# Side-chain substitutions in a nanobody directed at ribonuclease P protein component 2

The starting design was a 117-residue nanobody (VHH), modelled against ribonuclease P protein component 2 from Methanobacterium. All structures and outcomes here come from prediction, not measurement, and real binding may differ.

Target sequence: MNQKLKILPPAMRDKKRYIAFELIFQGHMTREDVIDTIIEGSLYLYGACGTGKFDIWVVKLWKCGKNTSPHGNPDENYMRGIIRCRREEVDSVRAVLPTITRFRGKNVVFHTLGISGTIKSAIKNFIKL

Starting nanobody: QVQLVESGGGLVQSGDSLRLSCTASGRLSDFAIVGWYRQAPGKRRELVADILGDDFIDYADSVKGRFTISRDNTKDTVYLQMNSLKPEDTAVYYCNAISDDDNDDYWGKGTQVTVSS

The predicted pose of the binder on its target:
């Protein structure tokens, strides 16, 4: 086992968490729209200083078909995604998602599917369903 | 660090097929997400296809049914089989990989695909 010298910057030693989510929306949303919506929600709830420390990164978004909803509503569109944040901030960041209810005058819903310590685990446990 | 090297691009006619390859200098199975993006002149880089985890595949709507992504972990290579090519598929195609615990994506240098009428 190699012993590492502890000279790495604190940011390189930070632990991360990954929040898997499903987004239900009407009409059209781009990747940038989803990112902006999450960041605006965080800014509204926690301000710039709070949001800055979360280190939020949208790792991946992908579209699901219209009929992948458990409820089967053909007028709704679905995405799934994974966001990263600092481990210490995960409860604050996941609290943002349910506060987001509108986009361009239409209803949206974010459902947290789960939280994991790796992207692979998030995909395996929560996204492949 | 891991390097990604694309190959297989070229000039073809509409309706033709091409197969792109992307070889990683490290173990491809260590990445959480591997895939292909493309960028046409004057446009934003866009997803073509990726493999999330072991076998969850996501395609862009514009390529679904025509393109197939696959990988061979014994060769550390991801492939993009492109059938029924159209002039709209003309772009630089980039290999992309995302690792756990990294804050950054890994990108190849890209390979040009040109589809003439």
């Amino acid at each position: 086992m190699n012993q590492k010298l502890k000279i790495l910057p604190p940011a390189m030693r930070d632990k991360k968490r990954y929040i898997a989510f499903e987004l239900i929306f009407q009409g059209h949303m781009t990747r940038e729209d989803v990112i902006d919506t999450i960041i605006e929600g965080s800014l509204y709830l926690y301000g710039a200083c709070g949001t800055g420390k979360f280190d939020i990164w949208v790792v991946k978004l992908w579209k699901c078909g219209k009929n992948t909803s458990p409820h089967g509503n053909p007028d709704e569109n679905y995405m799934r995604g994974i966001i990263r944040c600092r481990r210490e901030e995960v409860d604050s960041v996941r609290a943002v998602l349910p506060t987001i209810t509108r986009f361009r005058g239409k209803n949206v819903v974010f459902h947290t599917l789960g939280i994991s310590g790796t992207i692979k685990s998030a995909i395996k446990n929560f996204i492949k369903l | 660090q891991v390097q990604l090297v694309e190959s297989g691009g070229g000039l073809v006619q509409s309706g033709d097929s091409l197969r792109l390859s992307c070889t990683a200098s490290g173990r491809l199975s260590d990445f959480a997400i591997v895939g292909w993006y493309r960028q046409a002149p004057g446009k934003r880089r866009e997803l073509v296809a990726d493999i999330l985890g072991d076998d969850f595949i996501d395609y862009a709507d514009s390529v679904k049914g025509r393109f197939t992504i696959s990988r061979d972990n014994t060769k550390d290579t991801v492939y993009l089989q492109m059938n029924s090519l159209k002039p709209e598929d003309t772009a630089v195609y980039y290999c992309n990989a995302i690792s756990d615990d990294d804050n950054d994506d890994y990108w190849g240098k890209g390979t040009q695909v040109t589809v003439s009428s």

Numbering is sequential along each chain, without an antibody scheme. Binder S29 and A32 in CDR1 lay against target K120, and binder I33 against target K60 and I119. In CDR2, L52 and F56 covered the target's W62, I123 and I127, while D50 and D55 formed salt bridges with its K60 and K128. D100 in CDR3 hydrogen-bonded to the target backbone at I119 and K120, and framework R44 paired with target E32.

## 1. Positions 33 and 100

With I to V at position 33 (CDR1) and D to E at position 100 (CDR3), predicted binding was weaker. The shorter V33 still reached target K60 but lost I119, whereas E100 kept the aspartate's hydrogen bonds. Lost packing was a plausible cause, although the longer acid may also have fitted less well.

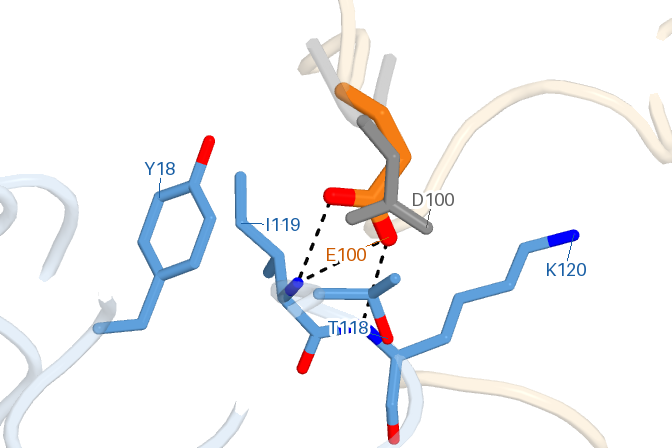
D to E at position 100 near target T118, I119 and K120, with the old side chain gray, the new one orange and target residues blue. Here and below, any dashes link polar atoms that lie close in one sampled model; the text counts only contacts that most of the models share.

## 2. Positions 31 and 55

Substituting F to Q at position 31 (CDR1) and D to Y at position 55 (CDR2) was predicted to impair binding severely. The model found no reliable placement. Tyrosine could not replace the charge pairing with target K128, and F31, which only grazed target K120, may have supported its own loop.

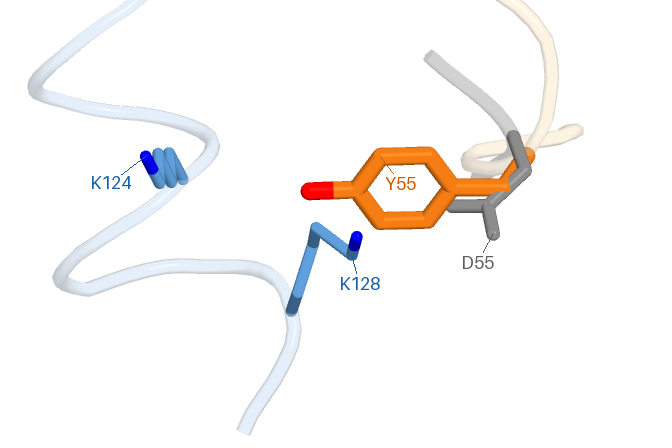
D to Y at position 55, overlaid on the earlier pose, near target K124 and K128.

## 3. Positions 103 and 105

The modelled interaction got stronger with N to G at position 103 and D to Q at position 105, both in CDR3. The old residues had made little contact. Now the backbones of G103 and D101 hydrogen-bonded to target Y18, while Q105 and I98 rested against target W57. Glycine may have let the loop settle closer, and neutral glutamine may have suited the aromatic surface. This became the best design so far.

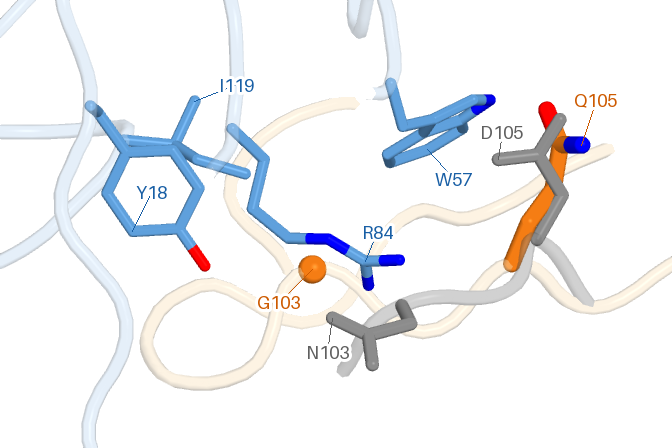
N to G at position 103 and D to Q at position 105, with the old binder overlaid on the new pose, near target Y18, W57 and R84.

## 4. Positions 31 and 101

F to H at position 31 and D to H at position 101 (CDR3) weakened predicted binding relative to the round 3 design. H31 stayed peripheral and H101 kept the backbone bond to target Y18. Binder L52 lost target W62 and binder D100 lost target T118, suggesting an indirect effect.

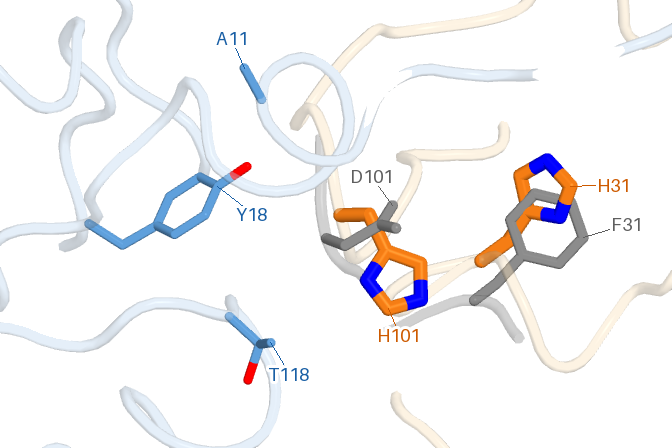
D to H at position 101 and F to H at position 31, with target A11, Y18 and T118.

## 5. Positions 29 and 103

Predicted binding was weaker after S to G at position 29 (CDR1) and G to D at position 103. G29 retained the backbone bond to target K120. D103 gained a salt bridge with target R84, but binder D101 and D102 lost their backbone bonds to target Y18. The new charge pair may have come at the expense of the loop's fit.

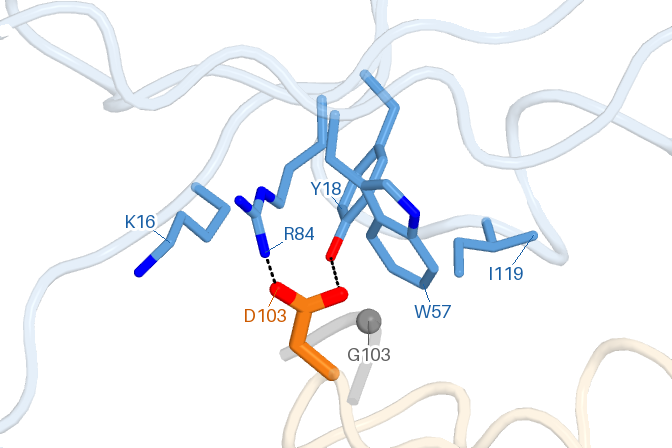
G to D at position 103 near target Y18, W57 and R84.

## 6. Positions 56 and 99

F to L at position 56 (CDR2) and S to P at position 99 (CDR3) left predicted binding about the same. L56 lay against target L129, whereas F56 had touched K128, and position 99 remained marginal. At target K60, a hydrogen bond from binder Y37 replaced a salt bridge from binder D58. The substitutions were not retained.

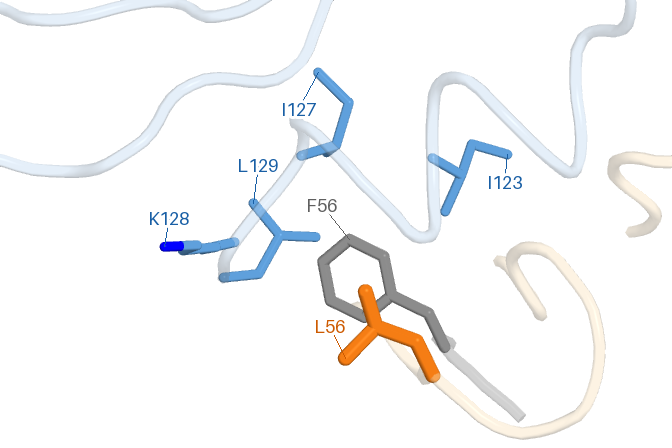
F to L at position 56 near target I127, K128 and L129.

## 7. Positions 33 and 100

The modelled interaction got much weaker with I to M at position 33 and D to L at position 100. No dependable pose emerged. Leucine could not accept the hydrogen bonds that D100 received from the target backbone, and flexible methionine may have fitted poorly between target K60 and I119.

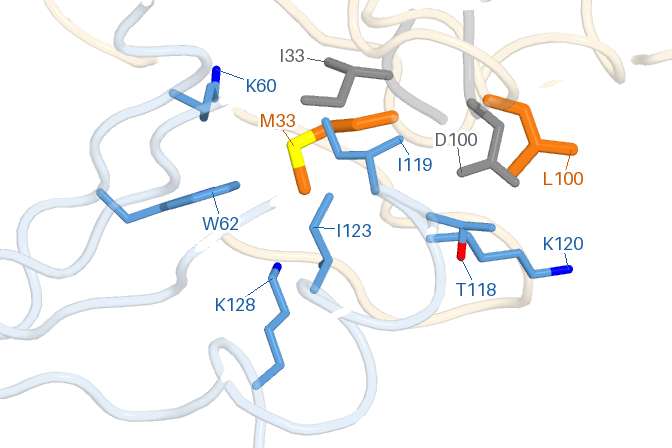
D to L at position 100 and I to M at position 33, with target K60, I119 and K120.

## 8. Positions 100 and 103

Combining D to T at position 100 with G to I at position 103 was predicted to impair binding greatly. The complex could not be modelled with confidence. Threonine lacked the carboxylate that had engaged the target backbone, and branched isoleucine may have crowded the loop beside target Y18.

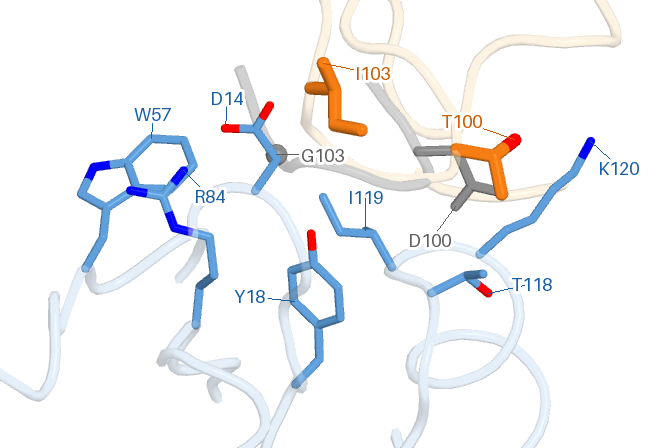
D to T at position 100 and G to I at position 103, with target Y18, W57, I119 and K120.

## 9. Positions 29 and 52

S to D at position 29 and L to F at position 52 (CDR2) were predicted to improve binding. D29 kept the backbone bond to target K120 and added a salt bridge. F52 met the same target residues as leucine, K60, W62 and I123, perhaps covering them more fully. Both substitutions were carried forward in the new best design so far.

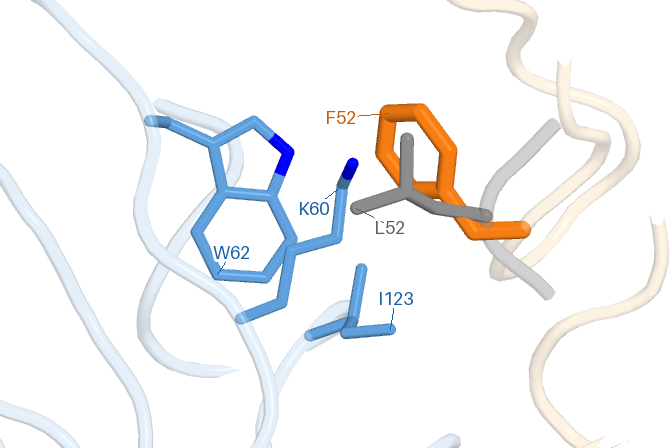
L to F at position 52 near target K60, W62 and I123.

## 10. Positions 52 and 98

After F to L at position 52 and I to L at position 98 (CDR3), predicted binding was weaker. L52 fell short of target K60, while L98 left target W57 and only brushed V59. Both sites lost packing, so neither could be singled out.

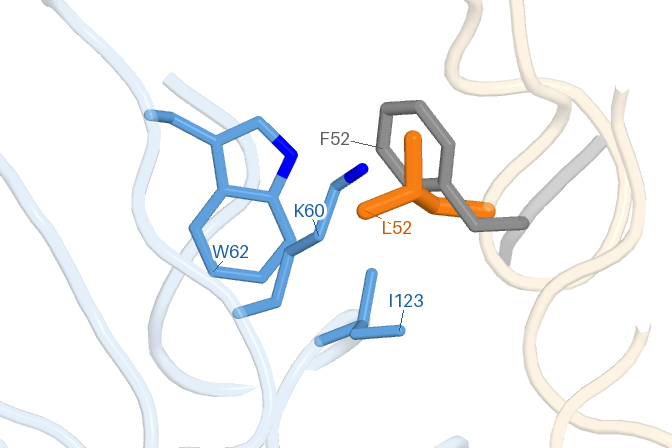
F to L at position 52 near target K60, W62 and I123.

## 11. Positions 31 and 103

Predicted binding fell sharply with F to L at position 31 and G to Y at position 103. L31 remained marginal. Y103 lay against target K16, W57 and R84, but glycine's backbone bonds to Y18 and R84 disappeared, as did the bond from binder D101 to target Y18. The ring probably displaced the loop.

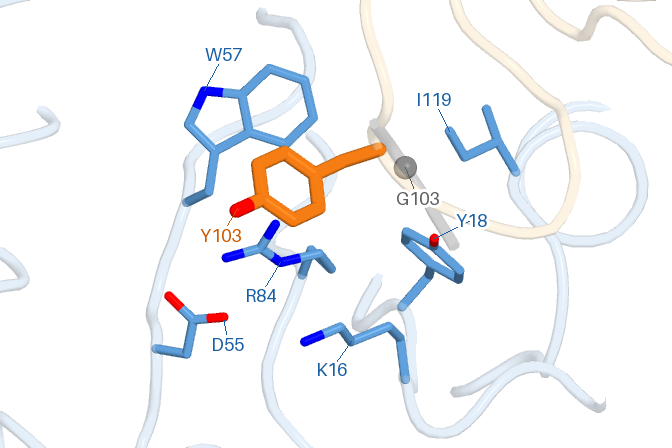
G to Y at position 103 near target K16, Y18, W57 and R84.

## 12. Positions 53 and 103

G to I at position 53 (CDR2) and G to F at position 103 made the modelled interaction far weaker. The binder's position became uncertain. Bulk had replaced glycine near both target I123 and target Y18, and crowding at either site could have been responsible.

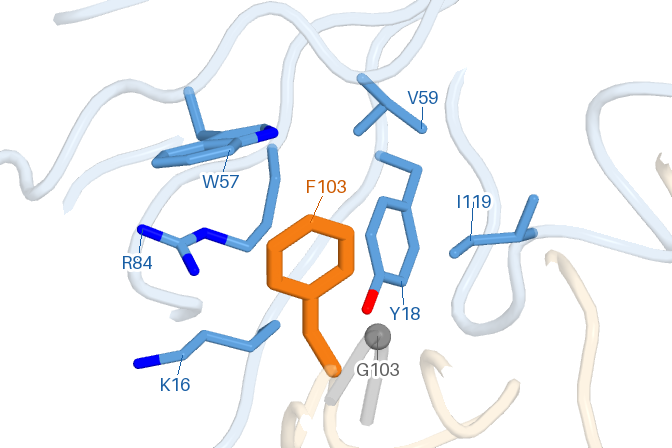
G to F at position 103 near target Y18, W57 and R84.

## 13. Positions 53 and 57

With G to N at position 53 and I to P at position 57, both in CDR2, predicted binding was stronger. N53 only skimmed target K120, and position 57 had no stable contact before or after. Binder I33 gained target W62 and I123, although binder F52 lost W62. Direct contacts did not explain the improvement, which may have reflected a change in loop shape. This became the best design so far.

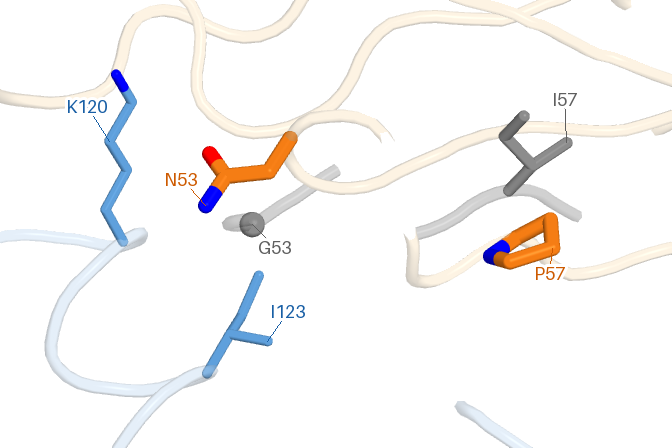
G to N at position 53 and I to P at position 57, with target K120 and I123.

## 14. Positions 29 and 53

D to S at position 29 and N to D at position 53 made no clear difference to predicted binding. S29 kept the backbone bond to target K120 without the salt bridge, and D53 made no lasting contact. Binder R71 no longer lay near the like-charged K120, possibly offsetting the loss. The round 13 design was kept.

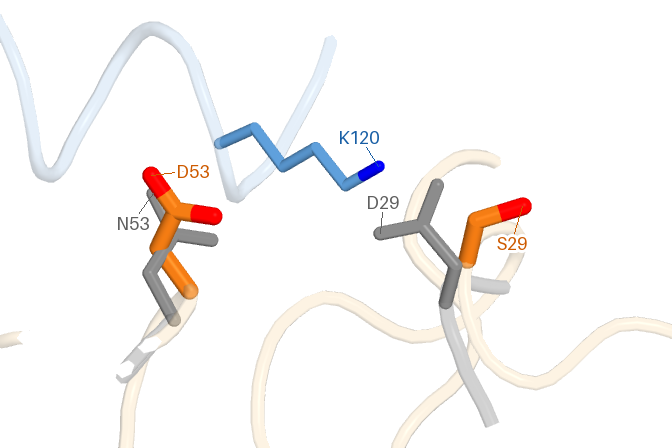
D to S at position 29 and N to D at position 53, with target K120.

## 15. Positions 102 and 103

The modelled interaction was essentially unchanged by D to S at position 102 (CDR3) and G to A at position 103. The backbone bond at 102 moved from target R84 to Y18, and A103 both bonded to and touched Y18. Binder I98 lost its packing. A methyl group evidently fitted here, but the pair was not adopted.

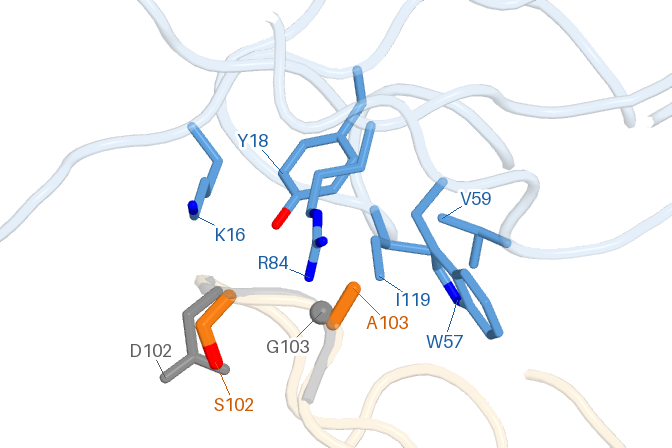
G to A at position 103 and D to S at position 102, with target Y18, W57 and R84.

## 16. Positions 29 and 100

Substituting D to E at position 29 and D to Y at position 100 left predicted binding much weaker. No trustworthy pose was obtained. E29 preserved the charge facing target K120, so the likelier cause was a large ring replacing the carboxylate at the target backbone.

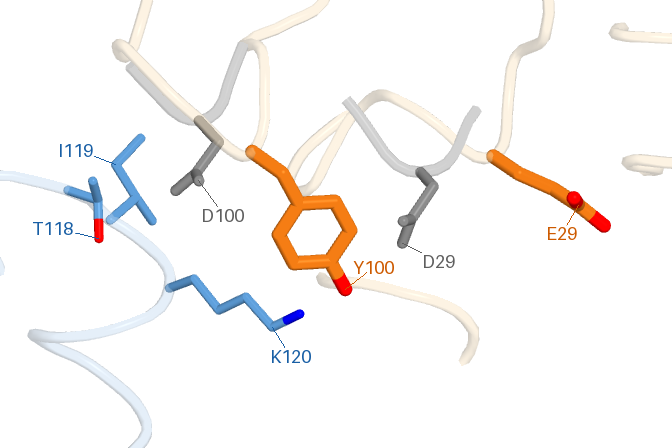
D to Y at position 100 and D to E at position 29, with target T118, I119 and K120.

## 17. Positions 29 and 101

D to Y at position 29 and D to W at position 101 had little effect on predicted binding. The backbone bonds to target K120 and Y18 survived, and W101 added packing on target T118 while the salt bridge at 29 was lost. Bonding through the backbone may explain why these positions accepted large rings. Neither substitution was kept.

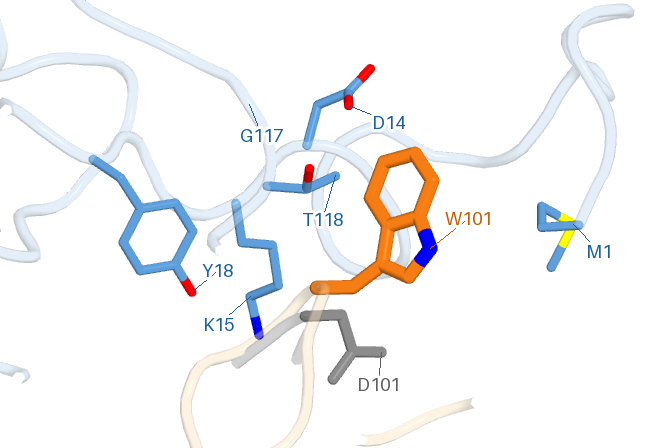
D to W at position 101 near target Y18, G117 and T118.

## The final design and what the target favors

The round 13 design was the best overall, with a confidently modelled interface and far stronger predicted binding than the start. It carried D29, F52, N53, P57, G103 and Q105.

Final nanobody: QVQLVESGGGLVQSGDSLRLSCTASGRLDDFAIVGWYRQAPGKRRELVADIFNDDFPDYADSVKGRFTISRDNTKDTVYLQMNSLKPEDTAVYYCNAISDDDGDQYWGKGTQVTVSS

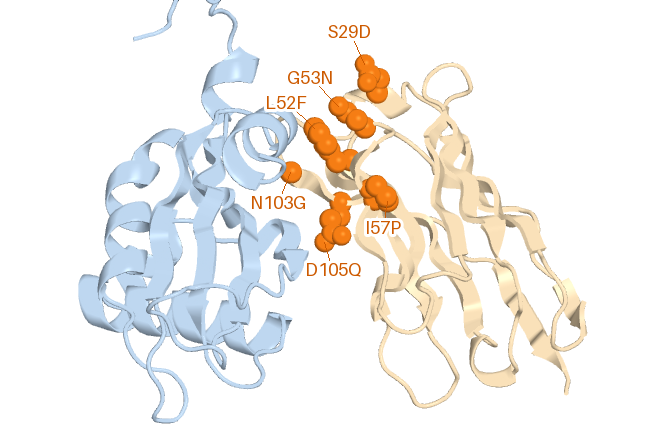
The final complex, with the target pale blue, the binder pale orange and side chains that differ from the start as orange spheres.

Because substitutions came in pairs, individual preferences remained inferences. The predictions favored aspartate at binder position 100, against the target backbone at I119 and K120, and glycine or alanine at 103, letting CDR3 bond to target Y18. They also favored binder I33, F52 and F56 (where leucine was tolerated) over the target's K60, W62 and I123 patch, binder I98 and Q105 against target W57, and N53 with P57 in CDR2.

Binder acids at 50, 55, 58 and 104 complemented target K60, K128 and R84, while the charge at 29 appeared dispensable. The predictions argued against replacing D100, placing anything larger than alanine at 103, or altering F31, whose variants all fared worse despite its slight contact with the target.